# Editing a minibinder against a SpoIIAA-like protein

The target, a SpoIIAA-like protein from Hymenobacter mucosus (possibly one domain of it): MPSSFHFESTCFSNAACTVVCSSAGYVRLNWTAAVASTFALQQVYEQTTLAMQRLGLNKILSNHAHRRPISAEMQQWLAEVWVPKAIHDANYGYCAIVESEEALTRLAVRAVGTVVGKQISFRYFNTVAEAEEWLTAQ

The starting design, an 86-residue minibinder: DTASAIKIVKSLLRRIAARRRAKAARRARAARKDKDDDEDEDEDEDRARERRKMERILRIMLFQLEQGNMSGHIERALREIERLLQ

Predicted structure:
């Protein structure tokens, strides 16, 4: 097997996000700037847990470069419902965030990270390349 | 078609698992007879890493195929993996 042989596939996509499964050993969430319903946002996270569980992956690279600010309700749901379930179901342990250029999105995500960072390794990066480098070292 | 690709992927995953079990059995026998096997561990770890990477690729393919997502990208990658496992 050539060591440079890599494979990525889109595992789920909706207007809010494209979920990519990478042979590098993580799931990447490529968030869009679209306005999306609570249902569509929760669907992204539920499909991410399914992919991690099915593939034996426990690392997420979440690319927020273009992501809109998340509501207080979504922040609460992520911290109190989704993250504990993803830890239980898929052994979720690592999240690398590529930060948004938009200040409100950064603030909302860091609020979630403060709570969930007690349970998983949660780190912020300026670029996808830096985030990937950190995730693959774990 | 999708069903045929699923069968091939599952067969390849079984072959990789069988090779891992056979190698583990040989190492267990060698360890009982001879305690000087330290230098072979680096080569075995490199091959184990290659095998794990291939398994991850195959599992991603299987995940996609089971959702009905067959593509030329998957076909090409599968043919390449078959060649590498010859």
């Amino acid at each position: 097997m050539p060591s440079s042989f890599h494979f990525e596939s889109t595992c789920f996509s909706n207007a809010a996000c494209t979920v990519v499964c990478s042979s590098a050993g993580y799931v990447r969430l490529n968030w869009t700037a679209a306005v999306a319903s609570t249902f569509a946002l929760q669907q992204v996270y539920e499909q991410t847990t399914l992919a991690m569980q099915r593939l034996g992956l426990n690392k997420i690279l979440s690319n927020h470069a273009h992501r809109r600010p998340i509501s207080a309700e979504m922040q609460q749901w992520l911290a109190e419902v989704w993250v504990p379930k993803a830890i239980h179901d898929a052994n979720y342990g690592y999240c690398a965030i590529v930060e948004s250029e938009e200040a409100l999105t950064r603030l909302a995500v860091r609020a979630v990270g403060t709570v969930v960072g007690k349970q998983i390794s949660f780190r912020y990066f300026n670029t996808v390349a830096e985030a990937e480098e950190w995730l693959t070292a774990q | 078609d999708t069903a045929s690709a699923i069968k091939i992927v599952k067969s390849l995953l079984r072959r990789i698992a069988a090779r891992r079990r056979a190698k583990a059995a040989r190492r267990a026998r060698a360890a009982r007879k001879d305690k000087d096997d330290d230098e072979d561990e680096d080569e075995d770890e490199d091959r184990a890493r290659e095998r794990r990477k291939m398994e991850r690729i195959l599992r991603i393919m299987l995940f996609q195929l089971e959702q009905g997502n067959m593509s030329g990208h998957i076909e090409r990658a599968l043919r390449e993996i078959e060649r590498l496992l010859q």

The site spans the target's strands around Ser9 and Cys21, loops carrying Phe5, Phe7 and Ser23, and a helix carrying Arg54 and Leu55. The binder meets it with its second and third helices. All effects on binding described here are estimated from computed structures, and none has been tested experimentally. Each candidate is made from, and compared with, the baseline, meaning the best design so far.

## Met61→Lys

With Met61→Lys, the candidate ranks far worse than the starting design. Met61, on the binder's second helix, rests against the target's Phe7, whereas the lysine version cannot be placed reliably on the target. A likely reason is the cost of drawing a charged amine out of water into a nonpolar contact.

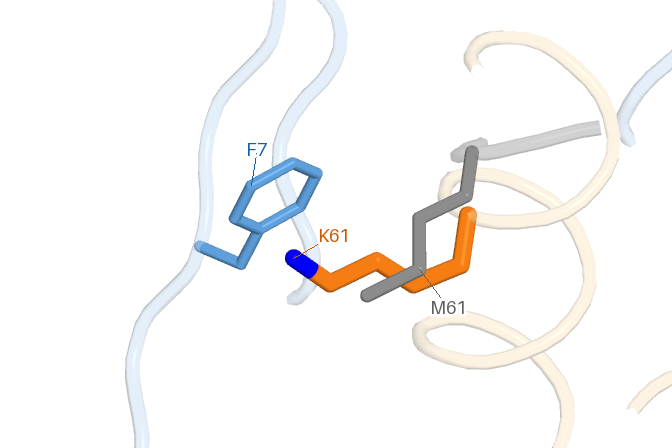
Met61→Lys beside the target's Phe7, with the old side chain in gray, the new one in orange and the target in blue. In every panel, a dashed line is a polar contact in that particular model; the text follows the consensus of the predictions, so the two can differ.

## Met61→Ile

Met61→Ile is expected to enhance affinity. Isoleucine meets the target's Phe7 just as methionine does, so the contacts alone do not explain the gain. Its branched, less flexible side chain may keep the contact nonpolar while giving up less freedom on binding. This candidate becomes the baseline.

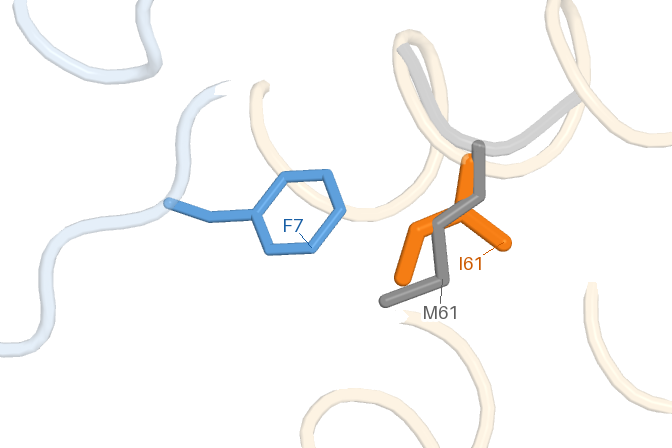
Met61→Ile next to the target's Phe7.

## Ile74→Lys

Ile74→Lys, on the third helix, comes out behind in the prediction. The baseline's isoleucine only grazes the target's Phe7. Lysine lies more fully against the ring, while the binder's Ile60 loses contact with the target's Ser23. The closer approach to Phe7 may not repay the cost of bringing a charge to this nonpolar patch. Ile74 stays.

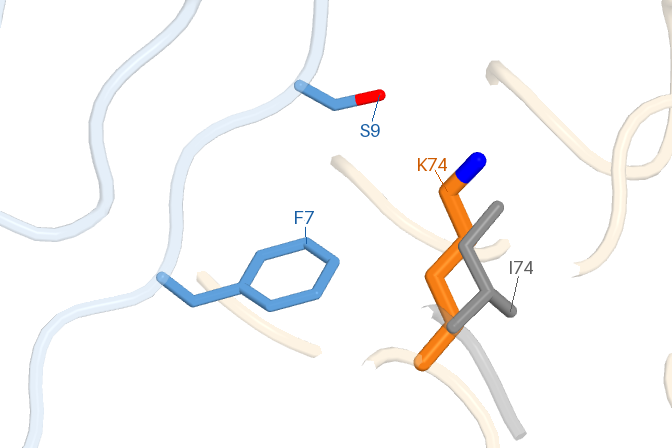
Ile74→Lys with the target's Phe7 and Ser9.

## Arg56→Gly + Phe63→Ile

The modelled interaction gets weaker with Arg56→Gly + Phe63→Ile, both on the second helix. Arg56 hydrogen-bonds to the backbone of the target's Ser23, a residue that glycine hardly reaches. Phe63 lies against the target's Cys11, Ala51, Arg54 and Leu55, and isoleucine retains only Arg54 and Leu55. Either loss could account for the result, and neither edit is kept.

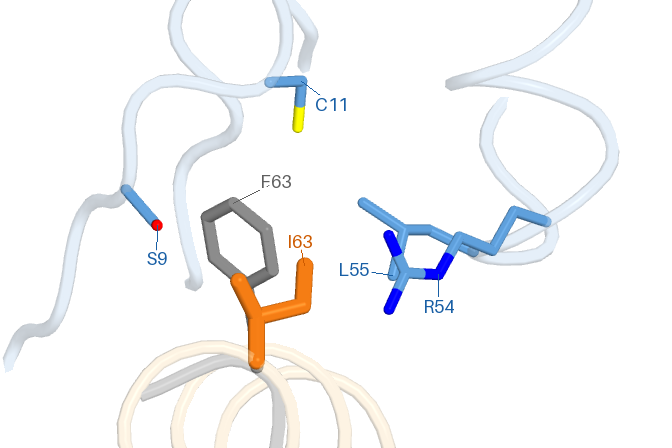
Phe63→Ile near the target's Ser9, Cys11, Arg54 and Leu55, with the old binder laid onto the new pose.

## Ala77→Ser

Ala77→Ser is expected to reduce affinity sharply. Both side chains touch the target's Phe7 from the third helix, and the binder's Phe63 loses the target's Ala51. These modest differences do not explain so large a drop. One possibility is that the serine hydroxyl is shielded from water without finding a hydrogen-bond partner. The baseline keeps alanine.

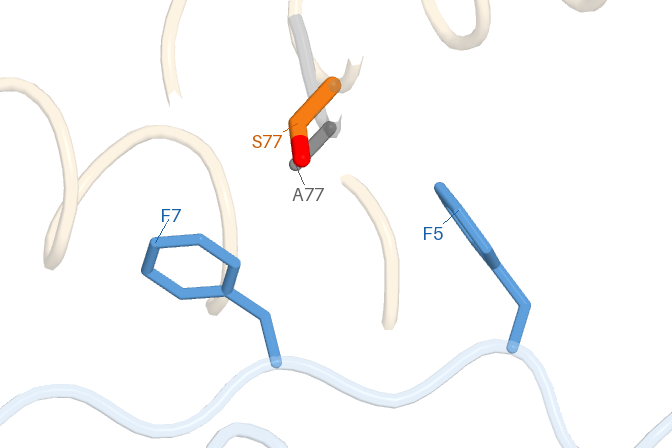
Ala77→Ser beside the target's Phe5 and Phe7.

## Arg59→Met + Phe63→Val

The candidate carrying Arg59→Met + Phe63→Val ranks worse. Position 59 on the second helix stays peripheral: arginine brushes the target's Leu55, and methionine brushes Arg54 and Leu55. Valine at 63 keeps the target's Arg54 but gives up Cys11, Ala51 and Leu55, while the binder's Met54 gains a contact with the target's Met1. Losing the broad aromatic ring seems the likelier cause, although the pair does not isolate it.

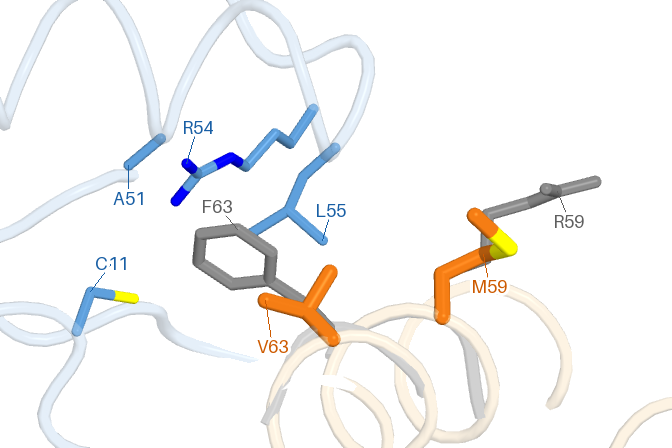
Arg59→Met + Phe63→Val with the target's Cys11, Ala51, Arg54 and Leu55.

## Ile57→Arg + Ala77→Val

Ile57→Arg + Ala77→Val comes out far behind in the prediction. In the baseline, Ile57 on the second helix sits among the target's Phe5, Phe7 and Ser23, and Ala77 also meets Phe7. The edited binder has no dependable modelled position. Arginine may bring too much bulk and charge to the rings, valine may crowd Phe7, or both.

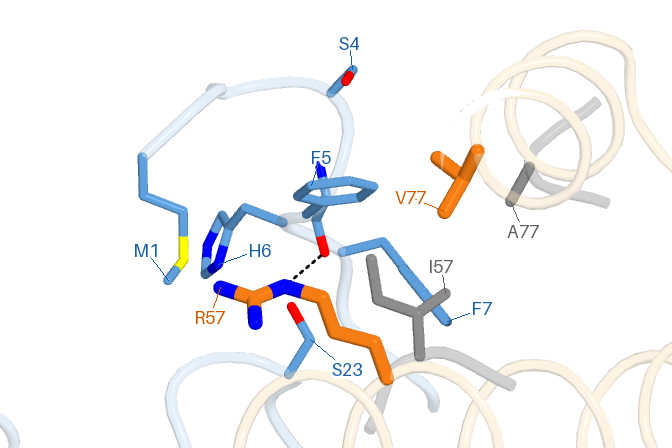
Ile57→Arg + Ala77→Val among target residues including Phe5, Phe7 and Ser23.

## Lys53→Leu + Arg56→Gly

With Lys53→Leu + Arg56→Gly, the candidate is expected to be a much weaker binder. The baseline's Lys53, on the second helix, leans on the target's Phe5 and hydrogen-bonds to its backbone, while Arg56 bonds to the backbone of the target's Ser23. Neither replacement has a side chain that can donate a hydrogen bond, which may be why no convincing complex emerges.

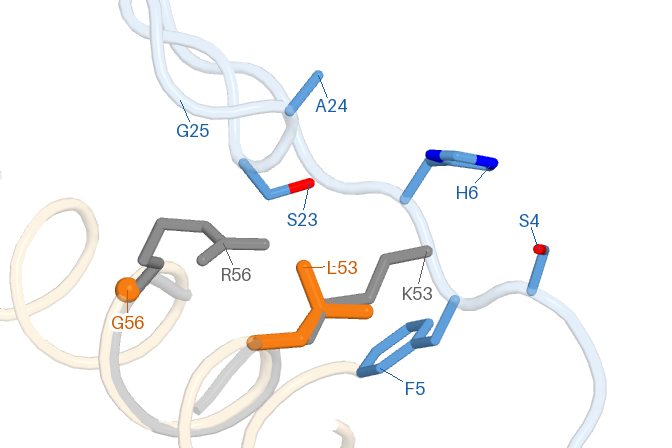
Lys53→Leu + Arg56→Gly laid onto the earlier design's pose, near target residues including Phe5 and Ser23.

## Ala77→Phe + Ile81→Thr

Ala77→Phe + Ile81→Thr, both on the third helix, ranks far worse. Beforehand, Ala77 rests on the target's Phe7 and Ile81 lightly touches its Phe5; afterwards, the binder's placement is uncertain. A phenyl ring may not fit where a methyl group sits, and threonine makes the nearby surface more polar. Their effects cannot be separated here.

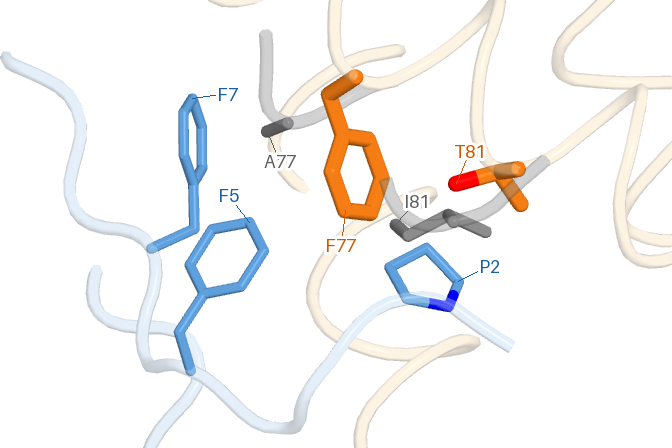
Ala77→Phe + Ile81→Thr with the target's Pro2, Phe5 and Phe7.

## Arg56→Tyr + Ile60→Val

Under Arg56→Tyr + Ile60→Val, the modelled interaction gets much weaker. The baseline's Ile60 lies in the middle of the site, against the target's Phe7, Cys21, Ser22, Ser23 and Leu55, with Arg56 bonded to the Ser23 backbone one turn away. The new complex is too uncertain to read contacts from. Valine, one carbon smaller, could leave a gap, and tyrosine may fail to replace arginine's bond.

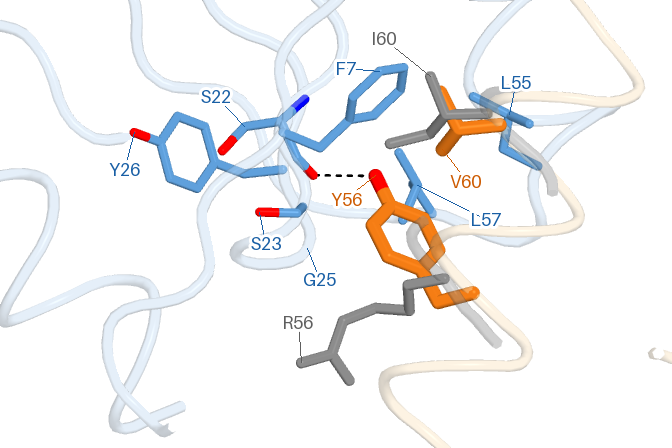
Arg56→Tyr + Ile60→Val among target residues including Phe7, Ser22, Ser23 and Leu55.

## Arg56→Tyr + Leu84→Val

Arg56→Tyr + Leu84→Val is expected to reduce affinity greatly. Tyrosine settles against the target's Ser23, Gly25 and Leu57 but lacks arginine's hydrogen bond to the Ser23 backbone, and the binder's Phe63 loses the target's Ala51. Position 84 on the third helix has no consistent target contact before or after. Suspicion therefore falls on position 56, though valine, a poorer helix former than leucine, could contribute.

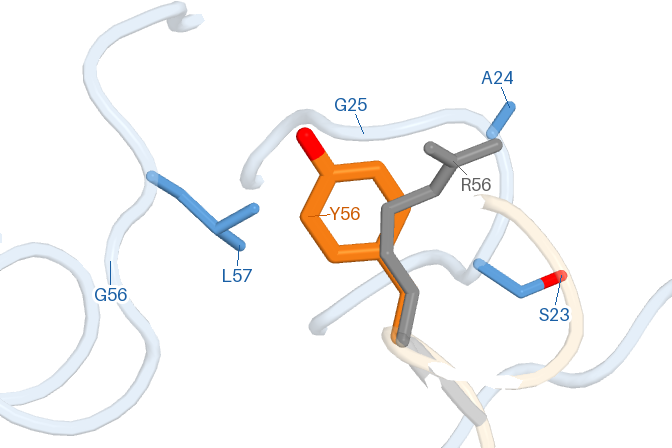
Arg56→Tyr with the target's Ser23, Ala24, Gly25, Gly56 and Leu57.

## Ile57→His + Phe63→Val

The prediction puts Ile57→His + Phe63→Val far behind the baseline, with no trustworthy placement on the target. Histidine brings a polar ring to where Ile57 meets the target's Phe5, Phe7 and Ser23. Valine removes the ring that reaches the target's Cys11, Ala51, Arg54 and Leu55. Phe63→Val also belongs to an earlier losing pair, so histidine cannot take all the blame.

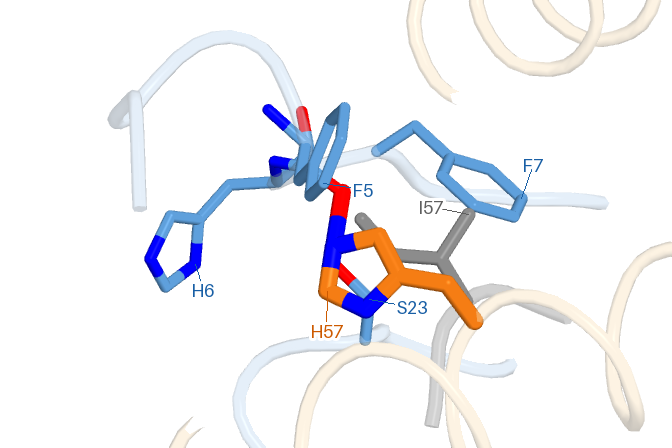
Ile57→His beside the target's Phe5, His6, Phe7 and Ser23.

## Ile60→Glu

Ile60→Glu ranks far worse. Isoleucine bridges the target's Phe7, Leu55 and the stretch from Cys21 to Ser23, whereas glutamate leaves the complex poorly defined. A carboxylate in this central position would probably lose its surrounding water without a compensating positive charge. The baseline still differs from the start only by Met61→Ile.

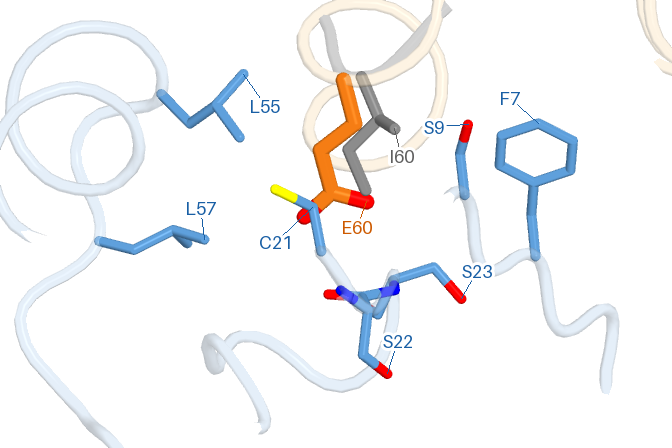
Ile60→Glu laid onto the earlier design's pose, among target residues including Phe7, Cys21 and Leu55.

## Glu50→Gly

Glu50→Gly leaves the ranking essentially unchanged. Neither residue at this second-helix position makes a lasting contact with the target, which fits the neutral result. The binder's Lys53 gains a hydrogen bond to the target's His6 without evident benefit, and the edit is not carried forward.

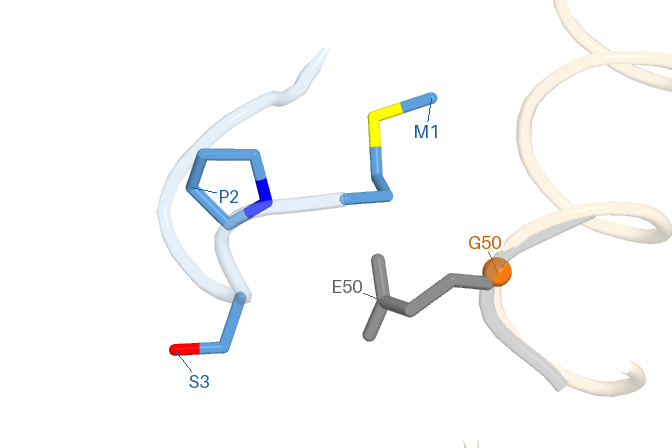
Glu50→Gly with the target's Met1, Pro2 and Ser3.

## Glu50→Asp + Ile57→Ala

With Glu50→Asp + Ile57→Ala, the candidate is expected to be a much stronger binder. Unlike glutamate, Asp50 just reaches the target's Ser4 and Phe5. Ala57 keeps the target's Phe5 and Phe7 but releases Ser23. The binder's Ile60, Phe63 and Gln64 also lose packing against the target's Ser23, Ala51 and Ser9, respectively.

These changes, mostly losses, do not explain the gain. Alanine may let the helix sit more comfortably against the target's rings, but neither edit is tested alone. Both enter the baseline.

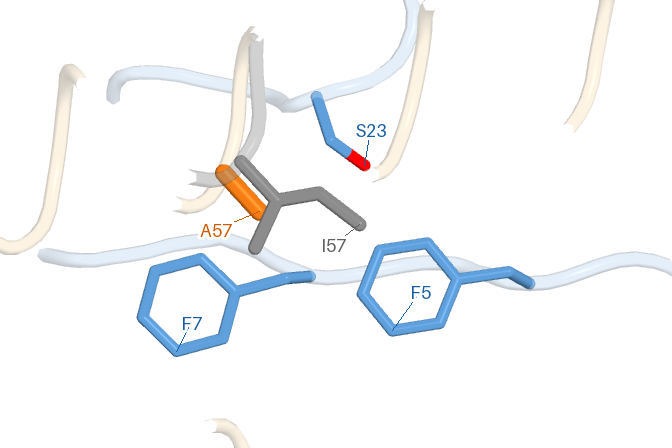
Ile57→Ala beside the target's Phe5, Phe7 and Ser23.

## Lys53→Ala + Phe63→Tyr

Lys53→Ala + Phe63→Tyr comes out about level in the prediction. In this baseline, Lys53 hydrogen-bonds to the target's Ser4 and lies against Phe5 and Ser23; alanine only skims Ser3, Phe5 and Ser23. Tyrosine preserves the ring's contacts with the target's Cys11, Arg54 and Leu55. Meanwhile, the binder's Arg49 gains contacts with the target's Met1 and Pro2, including a hydrogen bond to the Met1 backbone, which may offset the lost lysine. Neither edit is adopted.

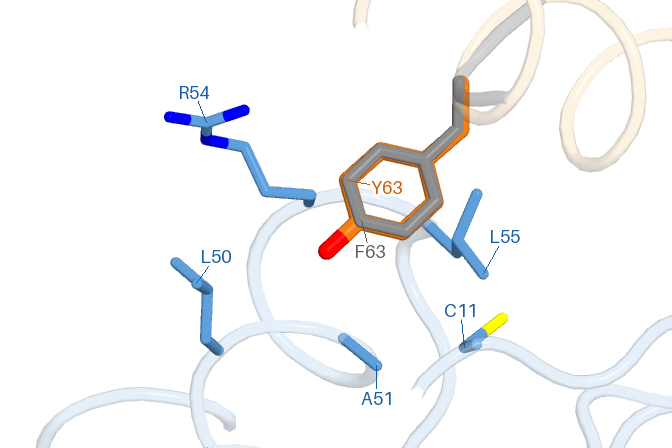
Phe63→Tyr with the target's Cys11, Leu50, Ala51, Arg54 and Leu55.

## The final design and what the target wants

The best design combines Glu50→Asp + Ile57→Ala + Met61→Ile. It ranks far better than the start, and its interface is predicted with confidence.

Final sequence: DTASAIKIVKSLLRRIAARRRAKAARRARAARKDKDDDEDEDEDEDRARDRRKMERALRIILFQLEQGNMSGHIERALREIERLLQ

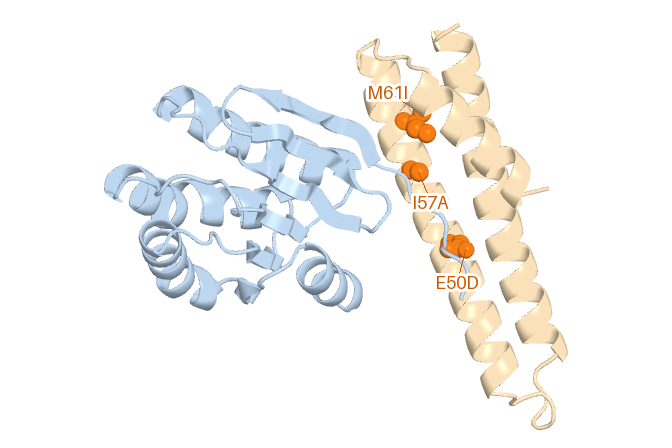
The final complex, with the target in pale blue, the binder in pale orange and side chains that differ from the start as orange spheres.

The predictions favor a closely fitted nonpolar surface around the target's Phe5 and Phe7. On the binder, that means isoleucine at the central position 60, isoleucine over methionine at 61, and alanine at 77, where even serine is costly. Alanine also appears to suit 57, although its gain comes together with Asp50.

Around this core, the predictions favor an aromatic ring at binder position 63, facing the target's Cys11, Arg54 and Leu55, and arginine at 56, bonded to the target's Ser23 backbone. Both preferences are inferred from paired edits. The binder's Gln64 and His73 hydrogen-bond to the target's strand from Glu8 to Thr10, but no edit probes their importance.

The changes to avoid, by these predictions, are glutamate at 60, lysine at 61 or 74, a hydroxyl at 77, and probably added bulk at 57 or 77 and a smaller aliphatic side chain at 63. How well each side chain fits its surroundings seems to matter more than how many target residues it touches.